An aspartate on a β-strand, with a methionine and a phenylalanine close by, marked the site where a nanobody was modelled against immunity protein 51 of a polymorphic toxin system from Actinomycetes. All structures and binding outcomes described here were computed predictions, and none was measured.

Target: MGDEPLIQRDIGDARAVFMIAPGEVDEASNLDLFLTLADGSRWSATVLTLADLEAIWKRWEVSGECLSGRYFHCPDLLLVREAGIDSICEVLEDILANGGPEGDLVRLDEDGGVG

Starting nanobody: QVQLVESGGGLVQPGGSLRLSCAASGFFFQIRGMNWVRQPPGKGLEWVSGIDPDGSDTTYADSVEGRFTIIRDNDKKMVYLQMTSLKTEDTAVYYCAKDFGGDSPPYLEYLLKYSEGQGTQVTVSS

Structure prediction before any mutation:
Amino acid sequence: MGDEPLIQRDIGDARAVFMIAPGEVDEASNLDLFLTLADGSRWSATVLTLADLEAIWKRWEVSGECLSGRYFHCPDLLLVREAGIDSICEVLEDILANGGPEGDLVRLDEDGGVG
Amino acid sequence: QVQLVESGGGLVQPGGSLRLSCAASGFFFQIRGMNWVRQPPGKGLEWVSGIDPDGSDTTYADSVEGRFTIIRDNDKKMVYLQMTSLKTEDTAVYYCAKDFGGDSPPYLEYLLKYSEGQGTQVTVSS
């Protein structure tokens, strides 16, 4: 059985990897992504929409997580208004054009981890 | 950076039990599902079990259903695999893997490629 690659996109000189298989990408959200810059540095984001947050909080009302949904904290959160890989790529492009990814995404370490 | 550390493997006789542990760090554990994946000697990867972010829904491969139980403790950021009625065919390296979201889960090898655990060896032998 052959492997299907993950969705990948060029963002200028950077390369984004979205943690979904090929298929319908127009409504993708609630996913992890990794961005590798031209200098080799690697960065991560957790992409959610407001609908994703609302669904998470509804589940937490039952489970009791985070005081039954009284708060949400995610260190590498990238909150977007529009789902979809193309939409997220436009966001990443804007982040990079405006001095990111520092401060907007979380840097990953090649040797060991940031835990 | 995601770090997953598996432990609890060992040598057991058929019919025995083991409990595997996975300590997670470097990501928001509460919003991602978790999985156990295994690699029998000389074979490819095999998905074993999965659990939703809040622990409300669990799934199992047919070969282990009824014998294995996946459990998570979100306060401690731990995942466990309680294995009972072990068989020689359960011999494998067991890996813990983070789900990465999306409507279409990534293929099995991508779970491990981006989860970076070293695995824990389970050997079931007379």

Residues were numbered sequentially along each chain, without an antibody scheme. In the starting model, target Asp32 formed salt bridges with binder Arg32 and Lys98. Binder Phe28 and Ile31 in CDR1 lay against target Trp60 and Phe72, while CDR3 aromatics covered target Leu6, Met19 and Phe34. Each variant was made from the reference, meaning the best design so far, and compared with it.

## Variant 1: R32L+G102S

R32L+G102S was inferior by the score and was dropped. Binder Arg32 in CDR1 had paired with target Asp32 and hydrogen-bonded to target Asn30, which also shared a backbone hydrogen bond with binder Gly102 in CDR3. The variant could not be placed reliably. Leucine offered neither charge nor a side-chain donor, and serine may have restricted the loop's backbone, so either could have contributed.

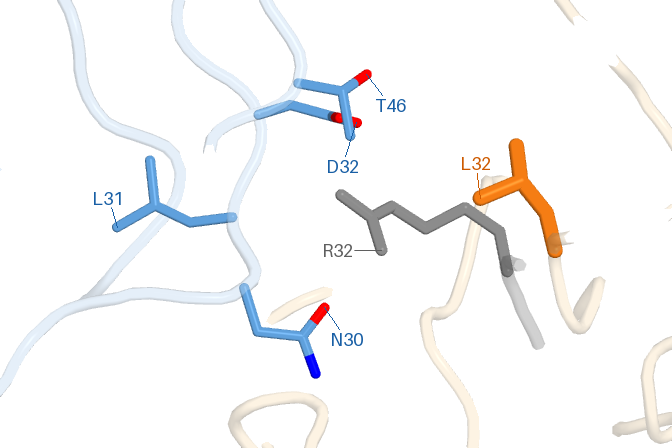
R32L, with the old side chain in gray, the new one in orange, and target Asn30, Leu31, Asp32 and Thr46 in blue. In every panel, a dashed line is a polar contact in that particular model; the text counts only contacts that most of the models share.

## Variant 2: F28S+Y114S

F28S+Y114S proved superior by the score and became the reference. Binder Phe28 had rested against target Trp60, Phe72, His73 and Cys74. Serine kept the Cys74 contact and added a hydrogen bond to the His73 backbone. In CDR3, binder Tyr114 had covered target Leu6, Met19 and Phe34, whereas serine only grazed Phe34. A small hydroxyl side chain may have suited the target loop at His73 better than a ring, although neither substitution was tested alone.

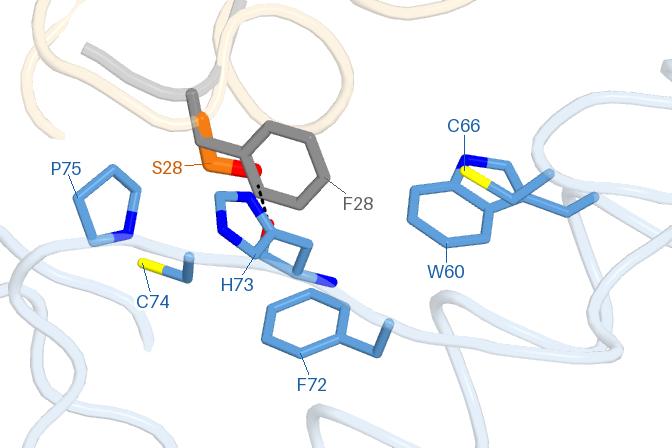
F28S beside target Trp60, Phe72, His73 and Cys74.

## Variant 3: R32E+S114V

By the score, R32E+S114V was far inferior, and the reference stood. No dependable complex was predicted. Glutamate put a negative charge where binder Arg32 had met target Asp32 and Asn30, probably turning attraction into repulsion. Binder Ser114 had made only glancing contact with target Phe34, so valine seemed the less likely cause.

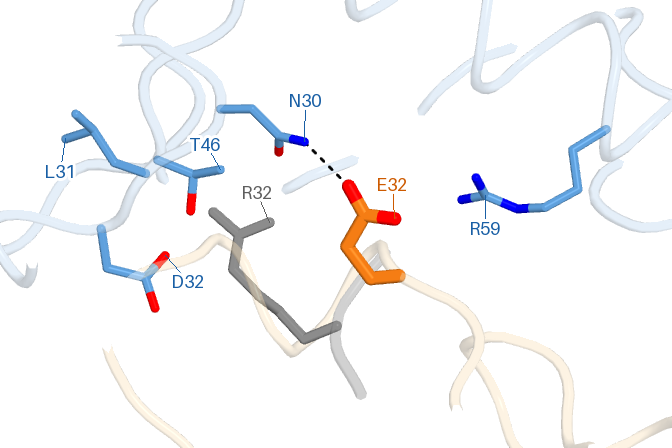
R32E near target Asn30, Asp32, Thr46 and Arg59.

## Variant 4: R32S+Y110R

R32S+Y110R came out far inferior by the score and was discarded. Its placement on the target was uncertain. Serine was presumably too short to replace binder Arg32 at target Asn30, and it had no charge to pair with target Asp32. In CDR3, binder Tyr110 had leaned on target Leu6, a nonpolar partner that may have suited arginine poorly.

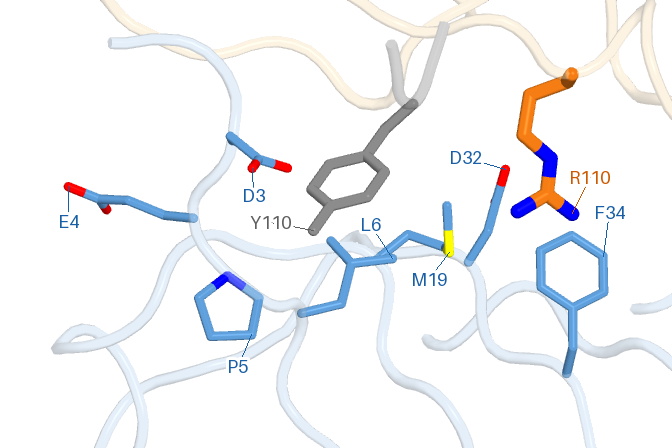
Y110R laid onto the earlier design's pose, near target Leu6, Met19 and Phe34.

## Variant 5: Y107H+Y110F

The CDR3 pair Y107H+Y110F was inferior by the score and was not kept. Binder Tyr107 had touched target Gly2 and Glu4, but the smaller histidine reached only Gly2. Binder Phe110 kept target Leu6 and added Met19, while binder Pro106 picked up target Met1. Losing the Glu4 contact may have outweighed these gains, but the contacts gave no clear explanation.

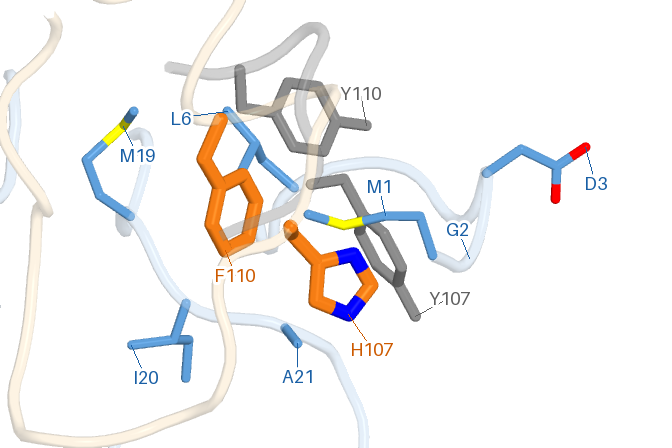
Y107H+Y110F with target Met1, Gly2, Leu6 and Met19.

## Variant 6: D54S+F100Y

D54S+F100Y was about level by the score, leaving the reference unchanged. In CDR2, binder Asp54 had lain against target Arg59, which serine scarcely reached. Binder Tyr100 reproduced the phenylalanine's packing with target Met19, Asp32 and Phe34, along with its backbone hydrogen bond to Asp32. The added hydroxyl appeared to be tolerated, and the Arg59 contact seemed dispensable.

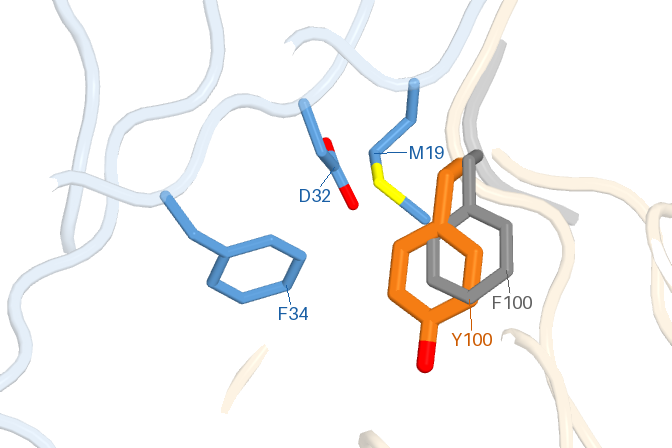
F100Y against target Met19, Asp32 and Phe34.

## Variant 7: F100V+Y110P

With F100V+Y110P, the design was far inferior by the score and was set aside. No trustworthy pose emerged. Binder Phe100 had spanned target Met19, Asp32 and Phe34, and binder Tyr110 had covered target Leu6. Removing both rings probably left this largely nonpolar surface poorly matched, and proline may also have distorted CDR3.

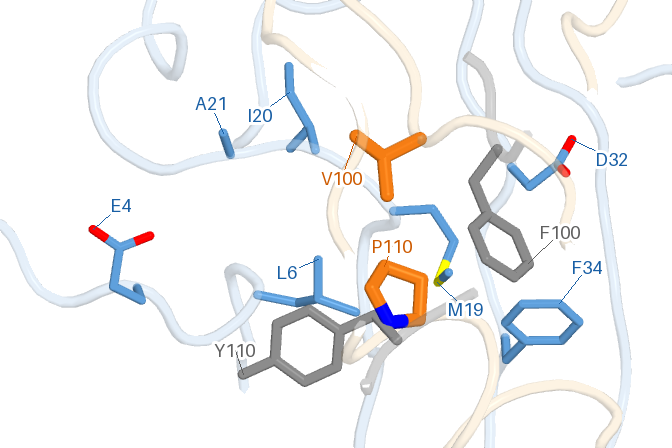
F100V+Y110P near target Leu6, Met19, Asp32 and Phe34.

## Variant 8: R32N+Y107R

The score placed R32N+Y107R as far inferior, so the reference remained. The model gave no reliable arrangement of the two chains. Asparagine could form hydrogen bonds but lacked the reach and charge that binder Arg32 had brought to target Asn30 and Asp32. Arginine at binder position 107, where tyrosine had touched target Gly2 and Glu4, brought no rescue despite the acidic neighbour.

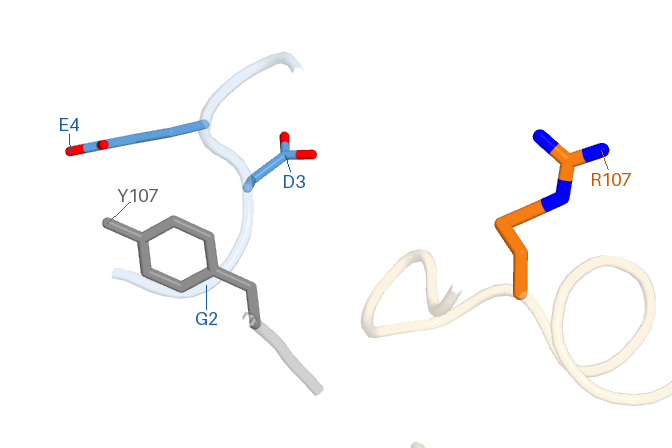
Y107R laid onto the earlier design's pose, beside target Gly2, Asp3 and Glu4.

## Variant 9: G26K+P106E

G26K+P106E was superior by the score, and both substitutions were carried forward. Neither original residue had made a consistent target contact. Binder Lys26 in CDR1 now lay against target Val106 and hydrogen-bonded to the backbone of target Arg107, while binder Glu106 in CDR3 met target Leu6.

The pose also shifted. Binder Gln3, Pro53 and Tyr110 gained contacts with target Leu108, Arg59 and Val17, respectively. Binder Asp54 left target Arg59, and binder Phe100 lost both target Phe34 and its backbone hydrogen bond to target Asp32. The benefit may have come from wider coverage of the target's C-terminal loop or from the rearrangement as a whole.

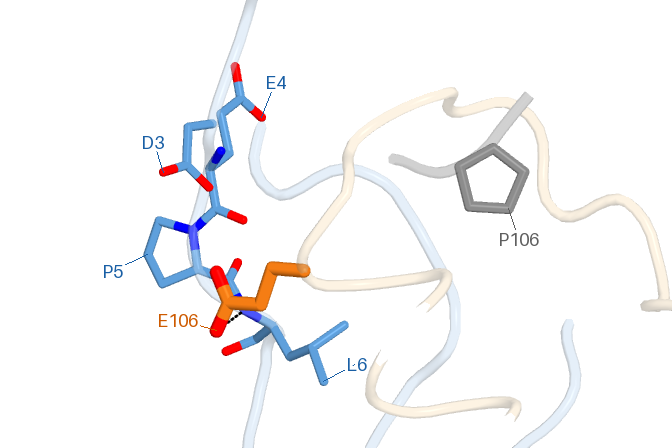
P106E with the old binder laid onto the new pose, near target Asp3, Glu4, Pro5 and Leu6.

## Variant 10: R32S+Y107W

Against the new reference, R32S+Y107W was far inferior by the score and was dropped. Its binding mode was unresolved. Binder Arg32 had engaged target Asn30, Leu31 and Asp32. Binder Tyr107 had settled among target Leu6, Met19, Ile20 and Ala21, hydrogen-bonding to the Ile20 backbone. Tryptophan may have fitted poorly there, though losing the arginine could have been enough.

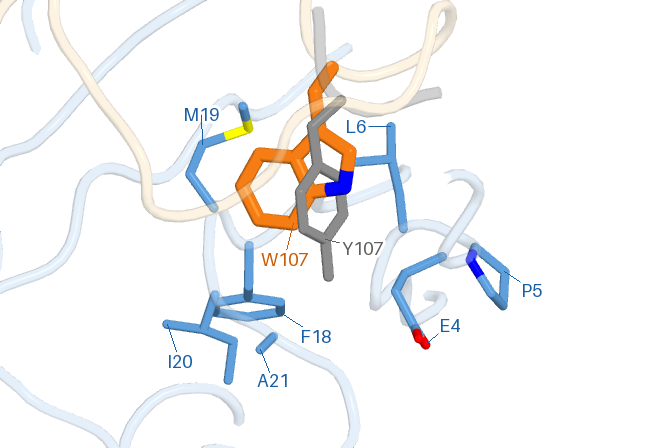
Y107W among target Leu6, Met19, Ile20 and Ala21.

## Variant 11: F27N+S28N

The neighbouring substitutions F27N+S28N were inferior by the score and were not retained. Binder Phe27 had only brushed target Thr46, Pro75 and Asp76, while its replacement sat against Pro75. Binder Asn28 traded the serine's contact with target Cys74 for hydrogen bonds to target Asp32 and Thr46. Binder Arg32 gained a hydrogen bond to the target Leu31 backbone, and binder Gln3 lost target Leu108. The new bonds may not have repaid the cost of taking polar groups out of water.

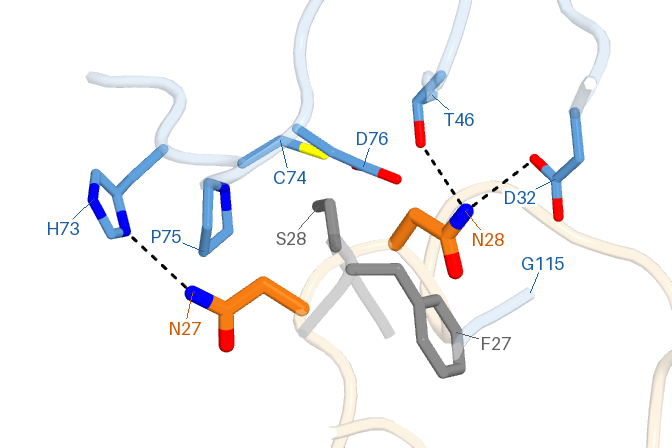
F27N+S28N beside target Asp32, Thr46, Cys74 and Pro75.

## Variant 12: K26G+S28M

K26G+S28M turned out far inferior by the score, and the reference held. Glycine gave up the contacts of binder Lys26 with target Val106 and Arg107. Binder Met28 reached beyond target Cys74 to Trp60, Phe72 and His73, much as the original phenylalanine had. The pose moved, separating binder Gln3 from target Leu108 and binder Tyr110 from target Val17. The missing side chain at 26, the added bulk at 28, or both could have been responsible.

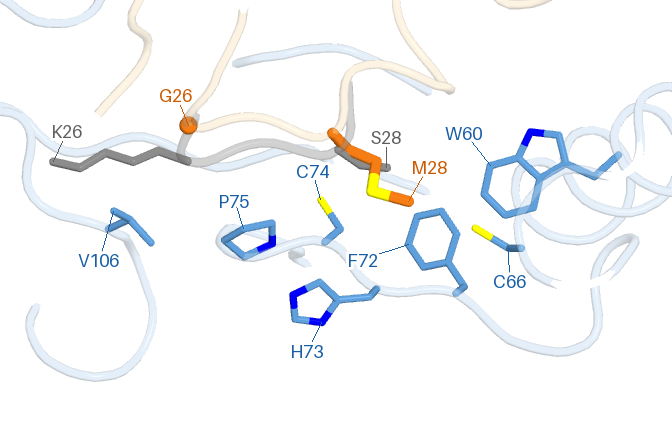
K26G+S28M with target Trp60, Phe72, His73, Cys74 and Val106.

## Variant 13: K26L+E106Y

By the score, K26L+E106Y was superior and took over as the reference. Binder Leu26 stayed against target Val106 without the lysine's hydrogen bond to target Arg107, suggesting that nonpolar contact sufficed there. Binder Tyr106 touched target Gly2, whereas the glutamate had touched target Leu6. Binder Gln3 gained a hydrogen bond to target Asp76, and binder Pro53 lost target Arg59. The gain could not be assigned to either substitution alone.

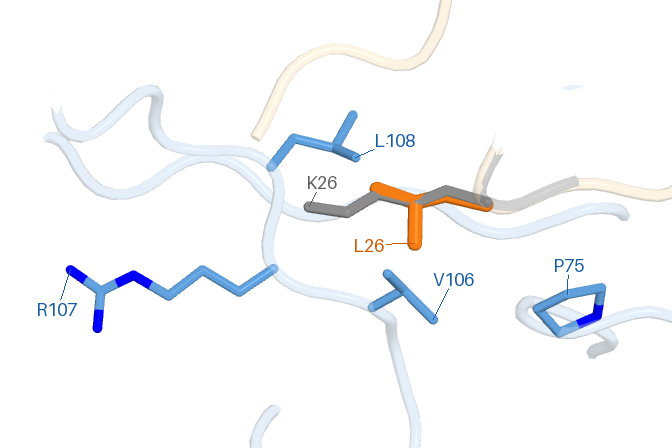
K26L next to target Pro75, Val106, Arg107 and Leu108.

## Variant 14: F27L+R32F

F27L+R32F was far inferior by the score and was discarded. The nanobody found no well-defined position. Binder Phe27 had made only marginal contact with target Thr46, Pro75 and Asp76. The likelier cause was therefore the loss of binder Arg32, since phenylalanine could supply neither its salt bridge to target Asp32 nor its hydrogen bond to target Asn30.

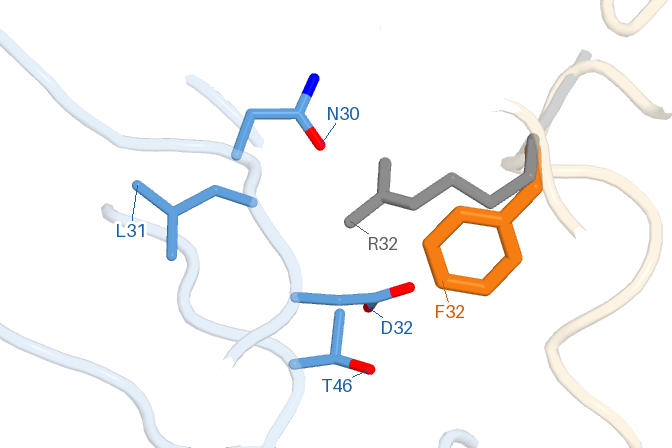
R32F near target Asn30, Leu31, Asp32 and Thr46.

## Variant 15: F100Y+K113L

F100Y+K113L was roughly equivalent by the score and did not replace the reference. Binder Phe100 had contacted target Leu6, Met19 and Ile20, while tyrosine contacted target Met19 and Asp32. Binder Lys113, late in CDR3, had skimmed target Phe34, and leucine made no lasting contact. Either ring again seemed acceptable at binder position 100.

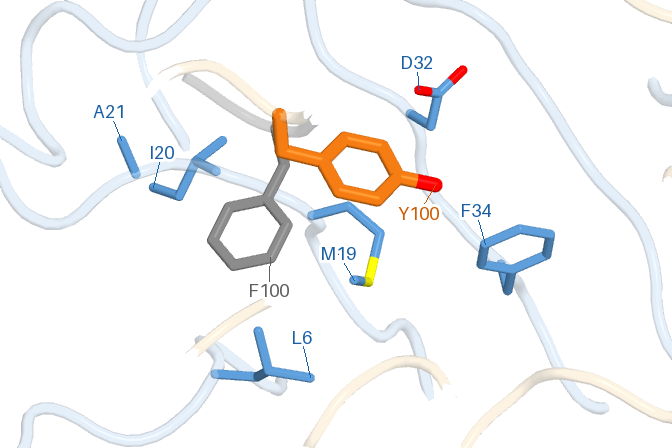
F100Y among target Leu6, Met19, Ile20 and Asp32.

## The final design and what the predictions favored

The best design was variant 13, which carried G26L+F28S+P106Y+Y114S relative to the start. It was far superior to the starting nanobody by the score, although its interface was predicted with only moderate confidence.

Final nanobody: QVQLVESGGGLVQPGGSLRLSCAASLFSFQIRGMNWVRQPPGKGLEWVSGIDPDGSDTTYADSVEGRFTIIRDNDKKMVYLQMTSLKTEDTAVYYCAKDFGGDSPYYLEYLLKSSEGQGTQVTVSS

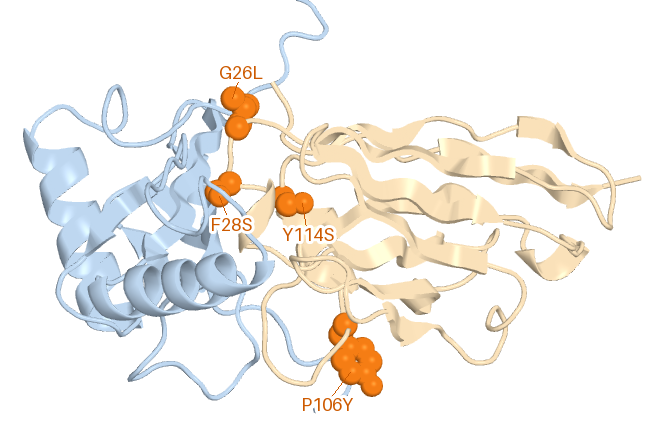
The whole final complex, with the target in pale blue, the binder in pale orange and side chains that differ from the start as orange spheres.

The predictions favored positive charge at target Asp32, supplied by binder Arg32 and Lys98, with the arginine also bonding to target Asn30. Every variant that replaced this arginine with Leu, Glu, Ser, Asn or Phe was inferior and lacked a reliable pose, though each carried a second substitution. Next to this charged centre, the models favored binder aromatics over target Leu6, Met19 and Phe34: Phe or Tyr at 100, and Tyr at 110.

In CDR1, the preferred designs had a small serine at binder position 28 beside target Cys74, and a side chain with aliphatic length at 26, leucine or lysine, against target Val106. These arrived together with binder Ser114 and with Tyr or Glu at 106, whose separate effects remained unknown. Binder Ile31 on target Ile56 and Trp60, and binder Gln3 at target Ser44, Asp76 and Leu108, also supported the modelled interface but were never varied.

Judging from paired substitutions, the predictions argued against replacing binder Arg32, removing the rings at 100 and 110 together, placing asparagines at 27 and 28, or combining glycine at 26 with bulk at 28. They also gave no support for replacing binder Tyr107.